# Nanobody replacements at the surface of an acyl carrier protein

The target was an acyl carrier protein from Chromatiaceae, possibly one domain of a longer chain, and the binder was a nanobody (VHH).

Target sequence: MPDLDPILLRTLKLSDPAQLEGLRLGDIPTWDSLSHMELILAIETAYDLRLSGDEIADMTSITAIRALISAKIGAAAG

Starting nanobody sequence: QVQLVESGGGLVQAGGSLRLSCAASGATFGLDTITWFRQAPGKEREFVAAVDFPGGTLTYLPSVKGRFTISRDNAKNTVYLQMSSLKPEDTAVYYCGGLEIDRSPPPRPYIYWGQGTQVTVSS

This is the structural model for those sequences.
């Protein structure tokens, strides 16, 4: 099971998982349009997923991303 | 609705050059970034190059830096990927993708993908 935190930290150029707490798209300069596209690609690759446009539009915070991935993995497992 | 259409792919000998185009069209155009990706059969999709429109920042995959150049023609809403010194390892389907962030609170990212254009580099 791939760990989401290393992907988030690498893509957003952060070093400590605590920095992810409460973080939203646009809160820090390293989370911009390019890094968001890189994040989408890294997630799809790591989890072997295809994210829809509607799912991507809801990827607006770390909390939302964790919830989306958890739901996608749970649906695939069920 | 934004549409992205790639063109310019084809068969070329190693050492050769190709120029790919990513033309953007549709009722709403306001992309924040256009990015080239590639995927070879049985391999992961791989970032190649990107341009952001607000700052004009260019970013490249290290293995293509110096060989590929991304550029834009704002009048034609088109982004180009000039590929030079091509290698068989560059063989892949090349896709452009675009991201638009709607800045209305809360910000929402919208993604658009092209259908891909095949690049084949023979040795």

The site on the target comprised a helical face bearing S33, L34, H36, M37, I40 and L41, a neighboring helical segment with I56, A57 and D58, and loop residues including L25, D32 and T60. Nanobody residues were numbered sequentially along the chain, without an antibody numbering scheme.

All structures and binding effects reported here were computed, and none was measured in a laboratory. Each mutant was built on, and compared with, the best design so far, termed the current lead.

## G98I

The G98I replacement was predicted to weaken affinity for the target. Binder G98, in CDR3, had only grazed target M37, and with isoleucine there the complex could not be modelled with confidence. A side chain branching close to the backbone may have disturbed the base of the loop, although that slight contact did not itself explain the loss.

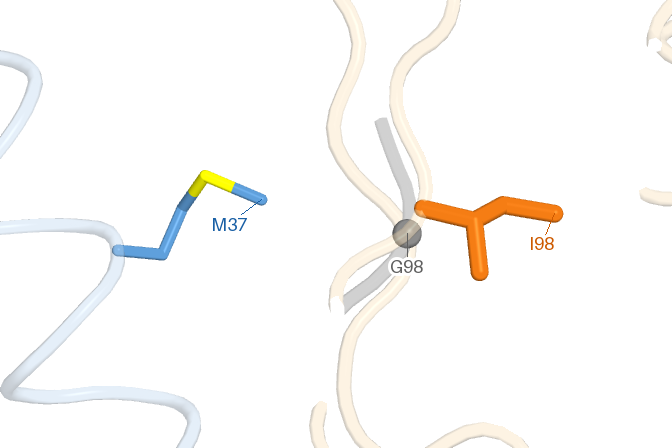
Close-up of G98I beside target M37, with the old side chain in gray, the new one in orange and target residues in blue. The close-ups each come from a single predicted structure, whose polar contacts are dashed; the discussion ignores those that don't recur across predictions.

## L99D+P107R

With L99D+P107R, the modelled binder held the target less firmly. In CDR3, L99 had rested against target S33, H36 and M37, while P107 had brushed target L25 and T60. The mutant had no reliable binding orientation. Burying aspartate against a partly nonpolar surface could have been costly, but its effect could not be separated from that of the arginine.

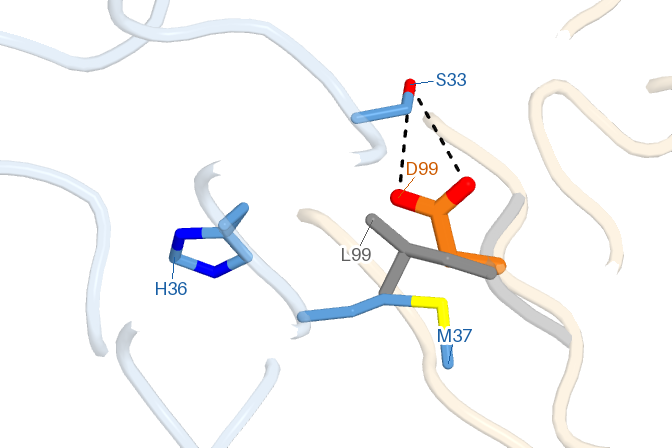
Close-up of L99D with target S33, H36 and M37.

## G98F

Mutant G98F was predicted to bind about as well as the current lead and was not adopted. Like glycine, the phenylalanine made only marginal contact with target M37. Tolerance of so large a ring suggested that bulk alone had not been the difficulty with isoleucine.

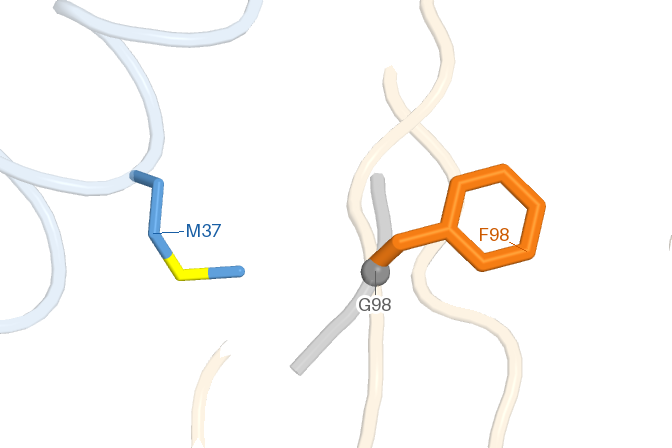
Close-up of G98F with target M37.

## I111L

The computed interaction between the target and the I111L mutant was essentially unaffected. Binder I111, in CDR3, lay against a hydrophobic patch formed by target M37, I40 and I56, and leucine covered the same residues. The patch appeared to accept either branching pattern in a nonpolar side chain of this size. Isoleucine was retained.

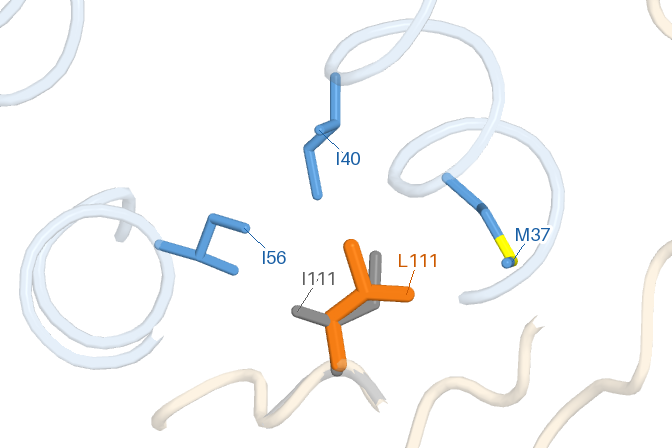
Close-up of I111L with target M37, I40 and I56.

## P109K

In the case of P109K, predicted binding suffered. Binder P109, in CDR3, had nestled among target L25, H36, I56 and A57 and formed a backbone-to-backbone hydrogen bond with A57. The lysine mutant could not be placed confidently on the target. A long, charged side chain probably fitted poorly in this confined, largely nonpolar space.

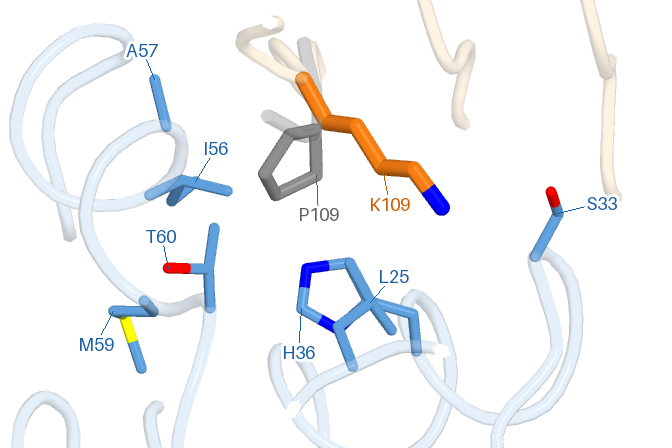
Close-up of P109K with target residues including L25, H36, I56 and A57.

## I101L

The I101L replacement lowered the predicted affinity. Binder I101, in CDR3, had leaned on target L25 and S33, whereas leucine left the arrangement of the complex uncertain. Because the two side chains match in size and hydrophobicity, the result suggested that shape mattered here, either for the fit or for the loop conformation.

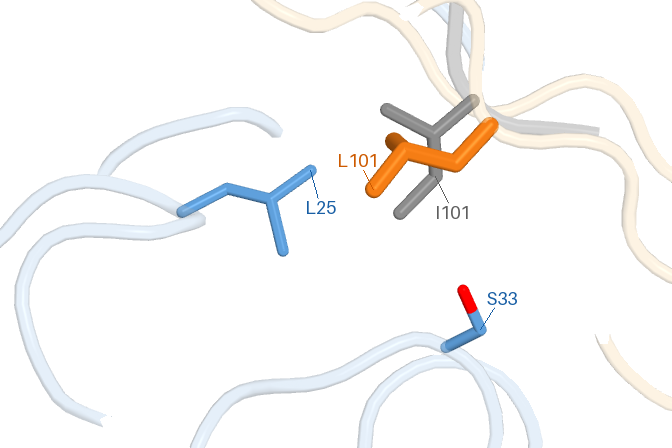
Close-up of I101L with target L25 and S33.

## Y110R

With Y110R, the binder was expected to grip the target less firmly. Binder Y110, in CDR3, had lain against target A57, and no dependable model of the complex emerged with arginine. A flexible, charged chain may have been a poor substitute for an aromatic residue next to this small nonpolar one.

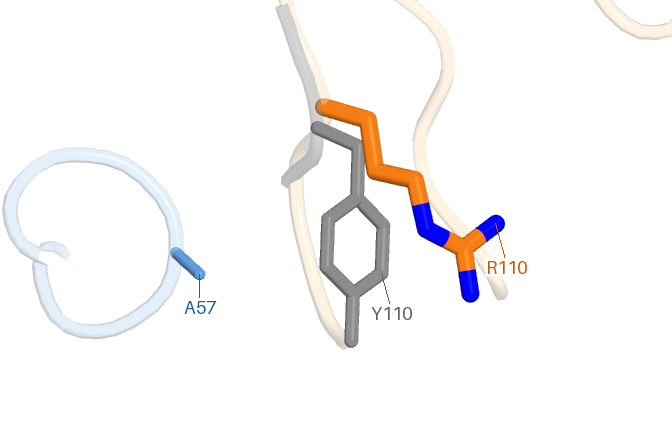
Close-up of Y110R with target A57.

## R108G

Mutant R108G behaved as a compromised binder in the prediction. Binder R108, in CDR3, had contacted target A57 and formed a salt bridge with target D58, and the glycine mutant lacked a well-defined bound position. Glycine removed both charge and contact surface and probably loosened the backbone, so this mutant alone could not show which mattered.

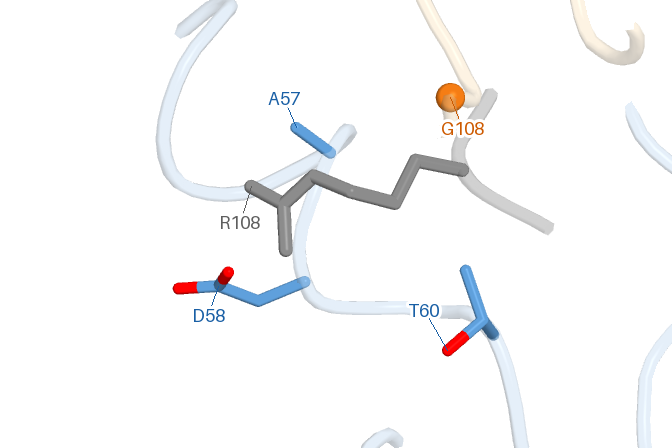
Close-up of R108G with target A57, D58 and T60.

## G55K+P109A

The predicted interaction between the target and the G55K+P109A mutant benefited, and this design became the current lead. Binder position 55, in CDR2, made no persistent target contact as either glycine or lysine. Alanine at 109 gave up the proline's nonpolar contacts but kept the backbone hydrogen bond to target A57.

Nearby, the backbone of binder P107 gained a hydrogen bond to target T60, while the salt bridge from binder R45 to target E44 and the contact of binder I101 with target S33 disappeared. The smaller alanine may have let CDR3 settle differently, and lysine may have complemented the acidic target from a distance. Neither replacement was tested alone, so neither could be given the credit.

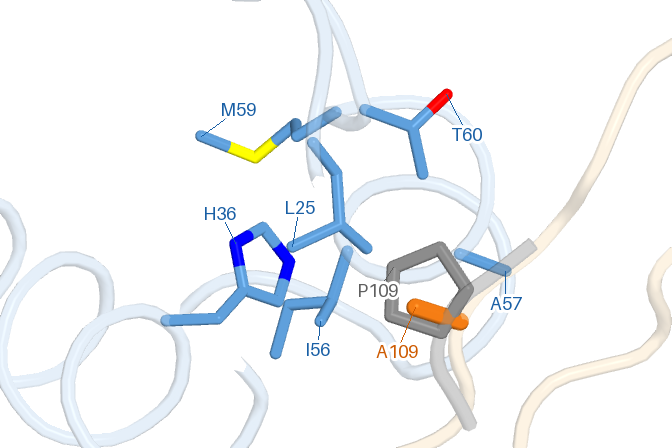
Close-up of P109A with target residues including L25, H36, A57 and T60.

## I111T

As for I111T, computed binding suffered. Where isoleucine had sat firmly against target M37, I40 and I56, threonine merely skimmed M37 and I56. Other contacts were reshuffled: binder T35 lost target M37 and binder W113 lost target L41, while binder F37 gained M37. Taken with the tolerated leucine, this suggested that the patch required a larger, fully nonpolar side chain.

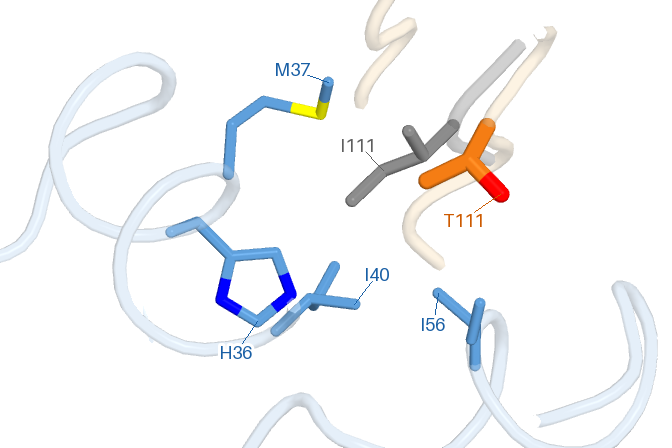
Close-up of I111T with target H36, M37, I40 and I56.

## R108I

The R108I replacement left predicted affinity about as it was and was not carried forward. In the current lead, binder R108 formed salt bridges with target D54 and D58. Isoleucine gave these up but still contacted target A57, and the bridge from binder R45 to target E44 returned. The charge at 108 therefore seemed dispensable, and the earlier loss with glycine more likely reflected a missing side chain or a looser backbone.

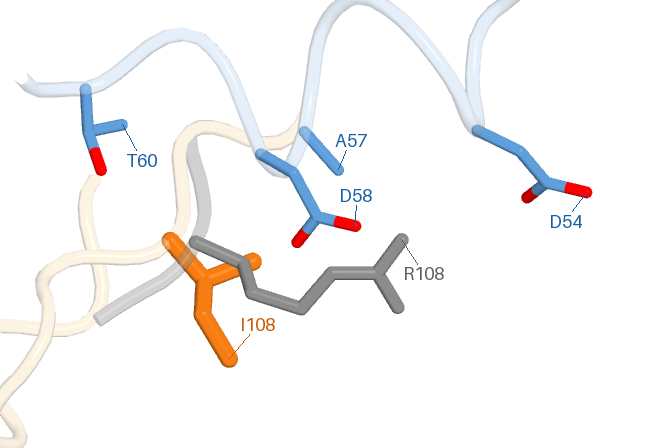
Close-up of R108I with target D54, A57, D58 and T60.

## Y110R in the G55K+P109A background

With Y110R, the binder held the target less firmly than the current lead did in the model. This time the complex could be interpreted: arginine made no lasting target contact, so the tyrosine's contact with target A57 was gone. Neighboring binder I111 also lost touch with target I40, suggesting that tyrosine helped to position this stretch of CDR3.

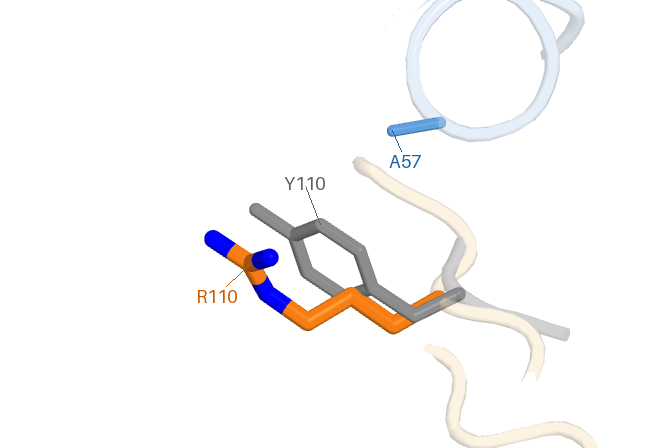
Close-up of Y110R with target A57.

## Y110I

Mutant Y110I was computed to be a poorer binder than the current lead. Isoleucine, too, failed to maintain contact with target A57. In CDR2, binder A50 and T59 lost their contacts with target L34, which instead met binder D52. Hydrophobicity alone appeared insufficient at 110, where the reach or flat shape of the ring may have counted.

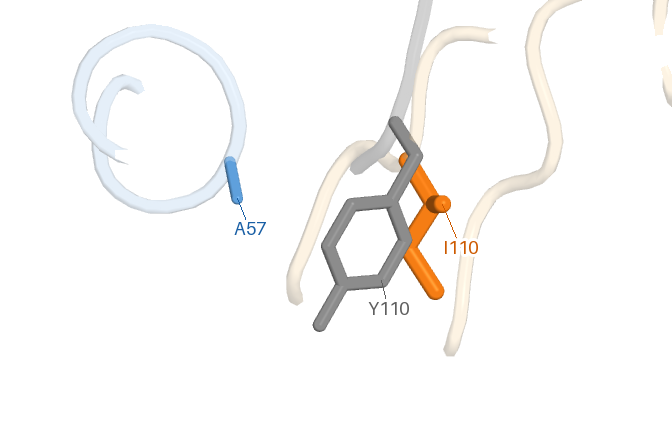
Close-up of Y110I with target A57.

## A109L

The modelled interaction between the target and the A109L mutant suffered severely. Binder A109 had hydrogen-bonded to target A57 through the backbone, but with leucine no credible bound arrangement was found. Since proline and alanine were accommodated whereas lysine and leucine were not, the likely constraint was space: a longer side chain would hold the two backbones apart.

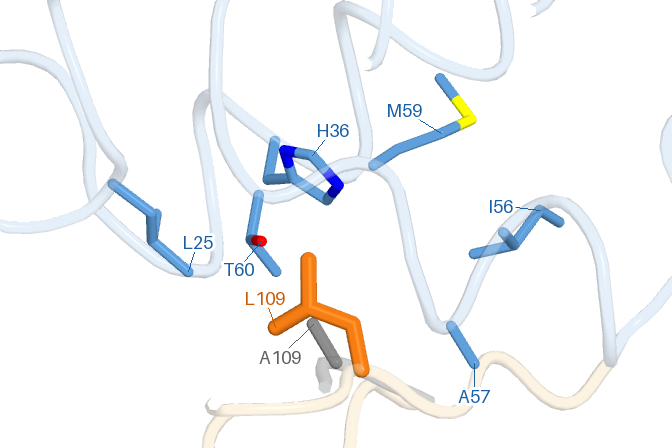
Close-up of A109L with target residues including L25, H36, I56 and A57.

## P107L

In the case of P107L, predicted binding improved, and the mutant became the current lead. Binder P107 had engaged target T60 through a backbone hydrogen bond. Leucine preserved that bond and also settled against T60. The gain plausibly came from this added packing, as threonine offers a methyl group as well as polar atoms.

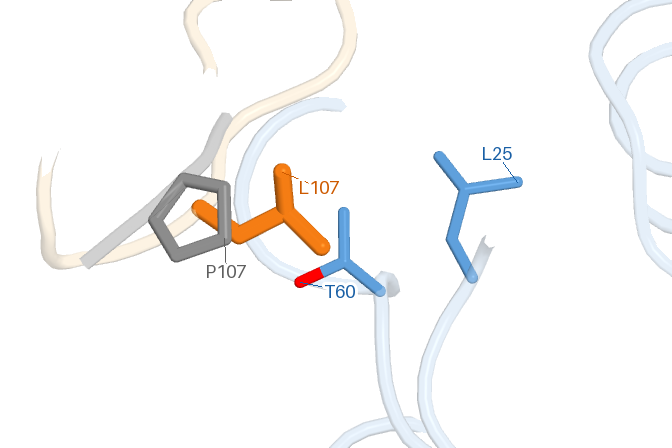
Close-up of P107L with target L25 and T60.

## R108Y

The R108Y replacement made little difference to predicted affinity, and arginine was retained. Tyrosine kept the contact with target A57 and forfeited the salt bridge to target D58. As with isoleucine, a substantial uncharged side chain appeared sufficient, perhaps because an exposed salt bridge gains little in competition with water.

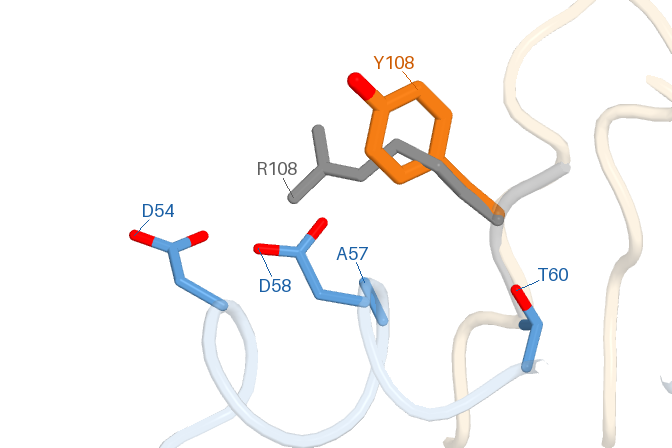
Close-up of R108Y with target D54, A57, D58 and T60.

## G98S

With G98S, the binder was predicted to hold the target about as firmly as before, and glycine stayed. Serine, like glycine, scarcely reached target M37. Elsewhere, binder D52 came near the like-charged target D32 and binder F37 lost contact with target E38, with no evident net effect. Position 98 seemed to offer little usable contact.

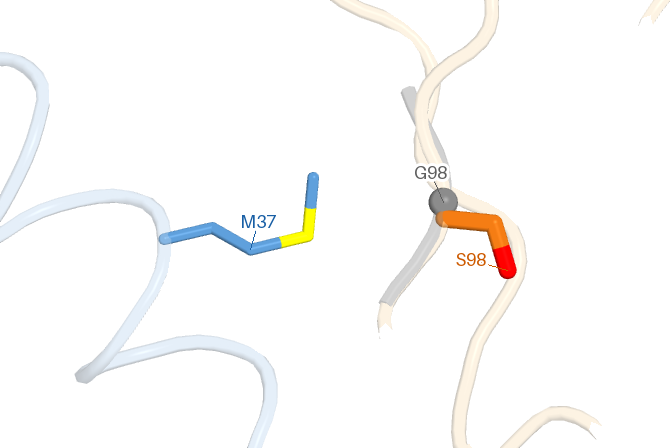
Close-up of G98S with target M37.

## T33L

Mutant T33L behaved as an improved binder in the prediction and became the current lead. Binder T33, in CDR1, had contacted only target S33. Leucine kept that contact and extended to target L34 and M37, although binder F37 lost its contact with target E38. Replacing a short polar side chain with a longer nonpolar one probably buried more of the hydrophobic helical face.

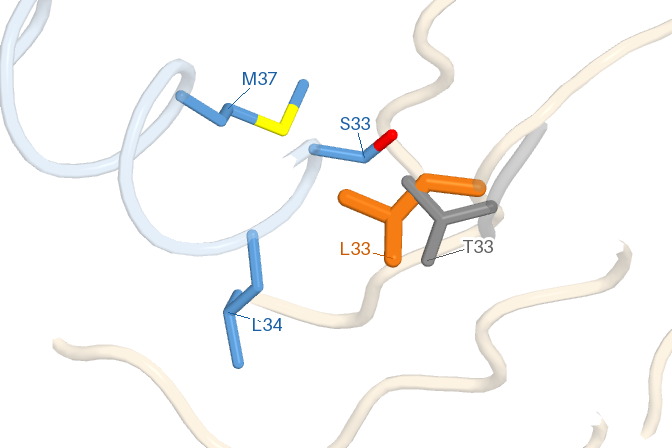
Close-up of binder T33L with target S33, L34 and M37.

## L99D+Y110F

The predicted interaction between the target and the L99D+Y110F mutant suffered. Aspartate at 99 kept the leucine's contact with target S33 and added a hydrogen bond to it, while phenylalanine at 110 contacted target A57 as tyrosine had. The contacts thus did not explain the loss. The cost of stripping water from aspartate was a plausible cause, since both mutants containing L99D fared worse, but a role for the missing tyrosine hydroxyl could not be excluded.

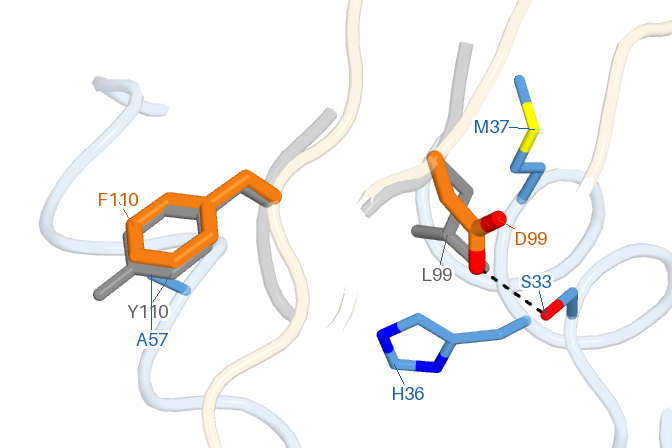
Close-up of L99D+Y110F with target S33, H36, M37 and A57.

## The final design and what the target favored

The best design overall carried T33L+G55K+P107L+P109A. It was predicted to bind far better than the starting nanobody, and its interface was modelled with confidence.

Final nanobody sequence: QVQLVESGGGLVQAGGSLRLSCAASGATFGLDLITWFRQAPGKEREFVAAVDFPKGTLTYLPSVKGRFTISRDNAKNTVYLQMSSLKPEDTAVYYCGGLEIDRSPPLRAYIYWGQGTQVTVSS

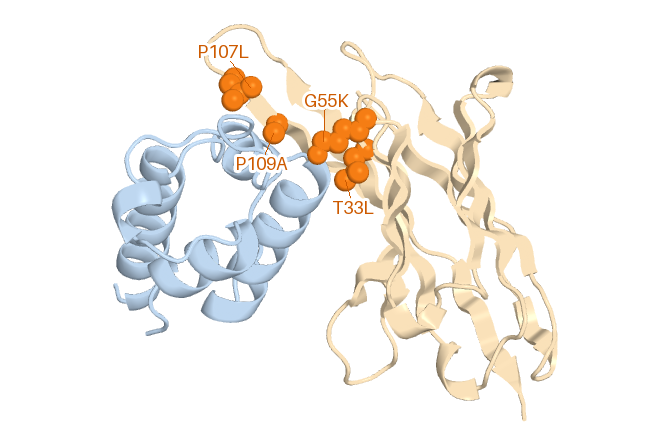
The whole final complex, with the target in pale blue, the binder in pale orange and the side chains that differ from the start as orange spheres.

The predictions favored nonpolar coverage of the target's helical face. Leucine suited binder position 33, against target L34 and M37, and isoleucine or leucine suited 111, against target M37, I40 and I56. Binder T35, F37, F47, A50, T59 and W113 completed the coverage of target L34, M37 and L41, although none was varied.

They also favored a close approach of CDR3 to target A57 and T60, secured by backbone hydrogen bonds. This went with a compact residue at binder position 109, leucine at 107, tyrosine at 110 and isoleucine at 101. Position 108 accepted arginine, isoleucine or tyrosine, so it appeared to need a substantial side chain more than a charge. In the final model, binder K55 formed a salt bridge with target D32, which also lay near binder D52, but the value of that lysine was never isolated.

The predictions disfavored long side chains at 109, threonine at 111, glycine at 108, arginine or isoleucine at 110, leucine at 101 and isoleucine at 98. Aspartate at 99 also appeared best avoided, though it was tested only alongside other replacements.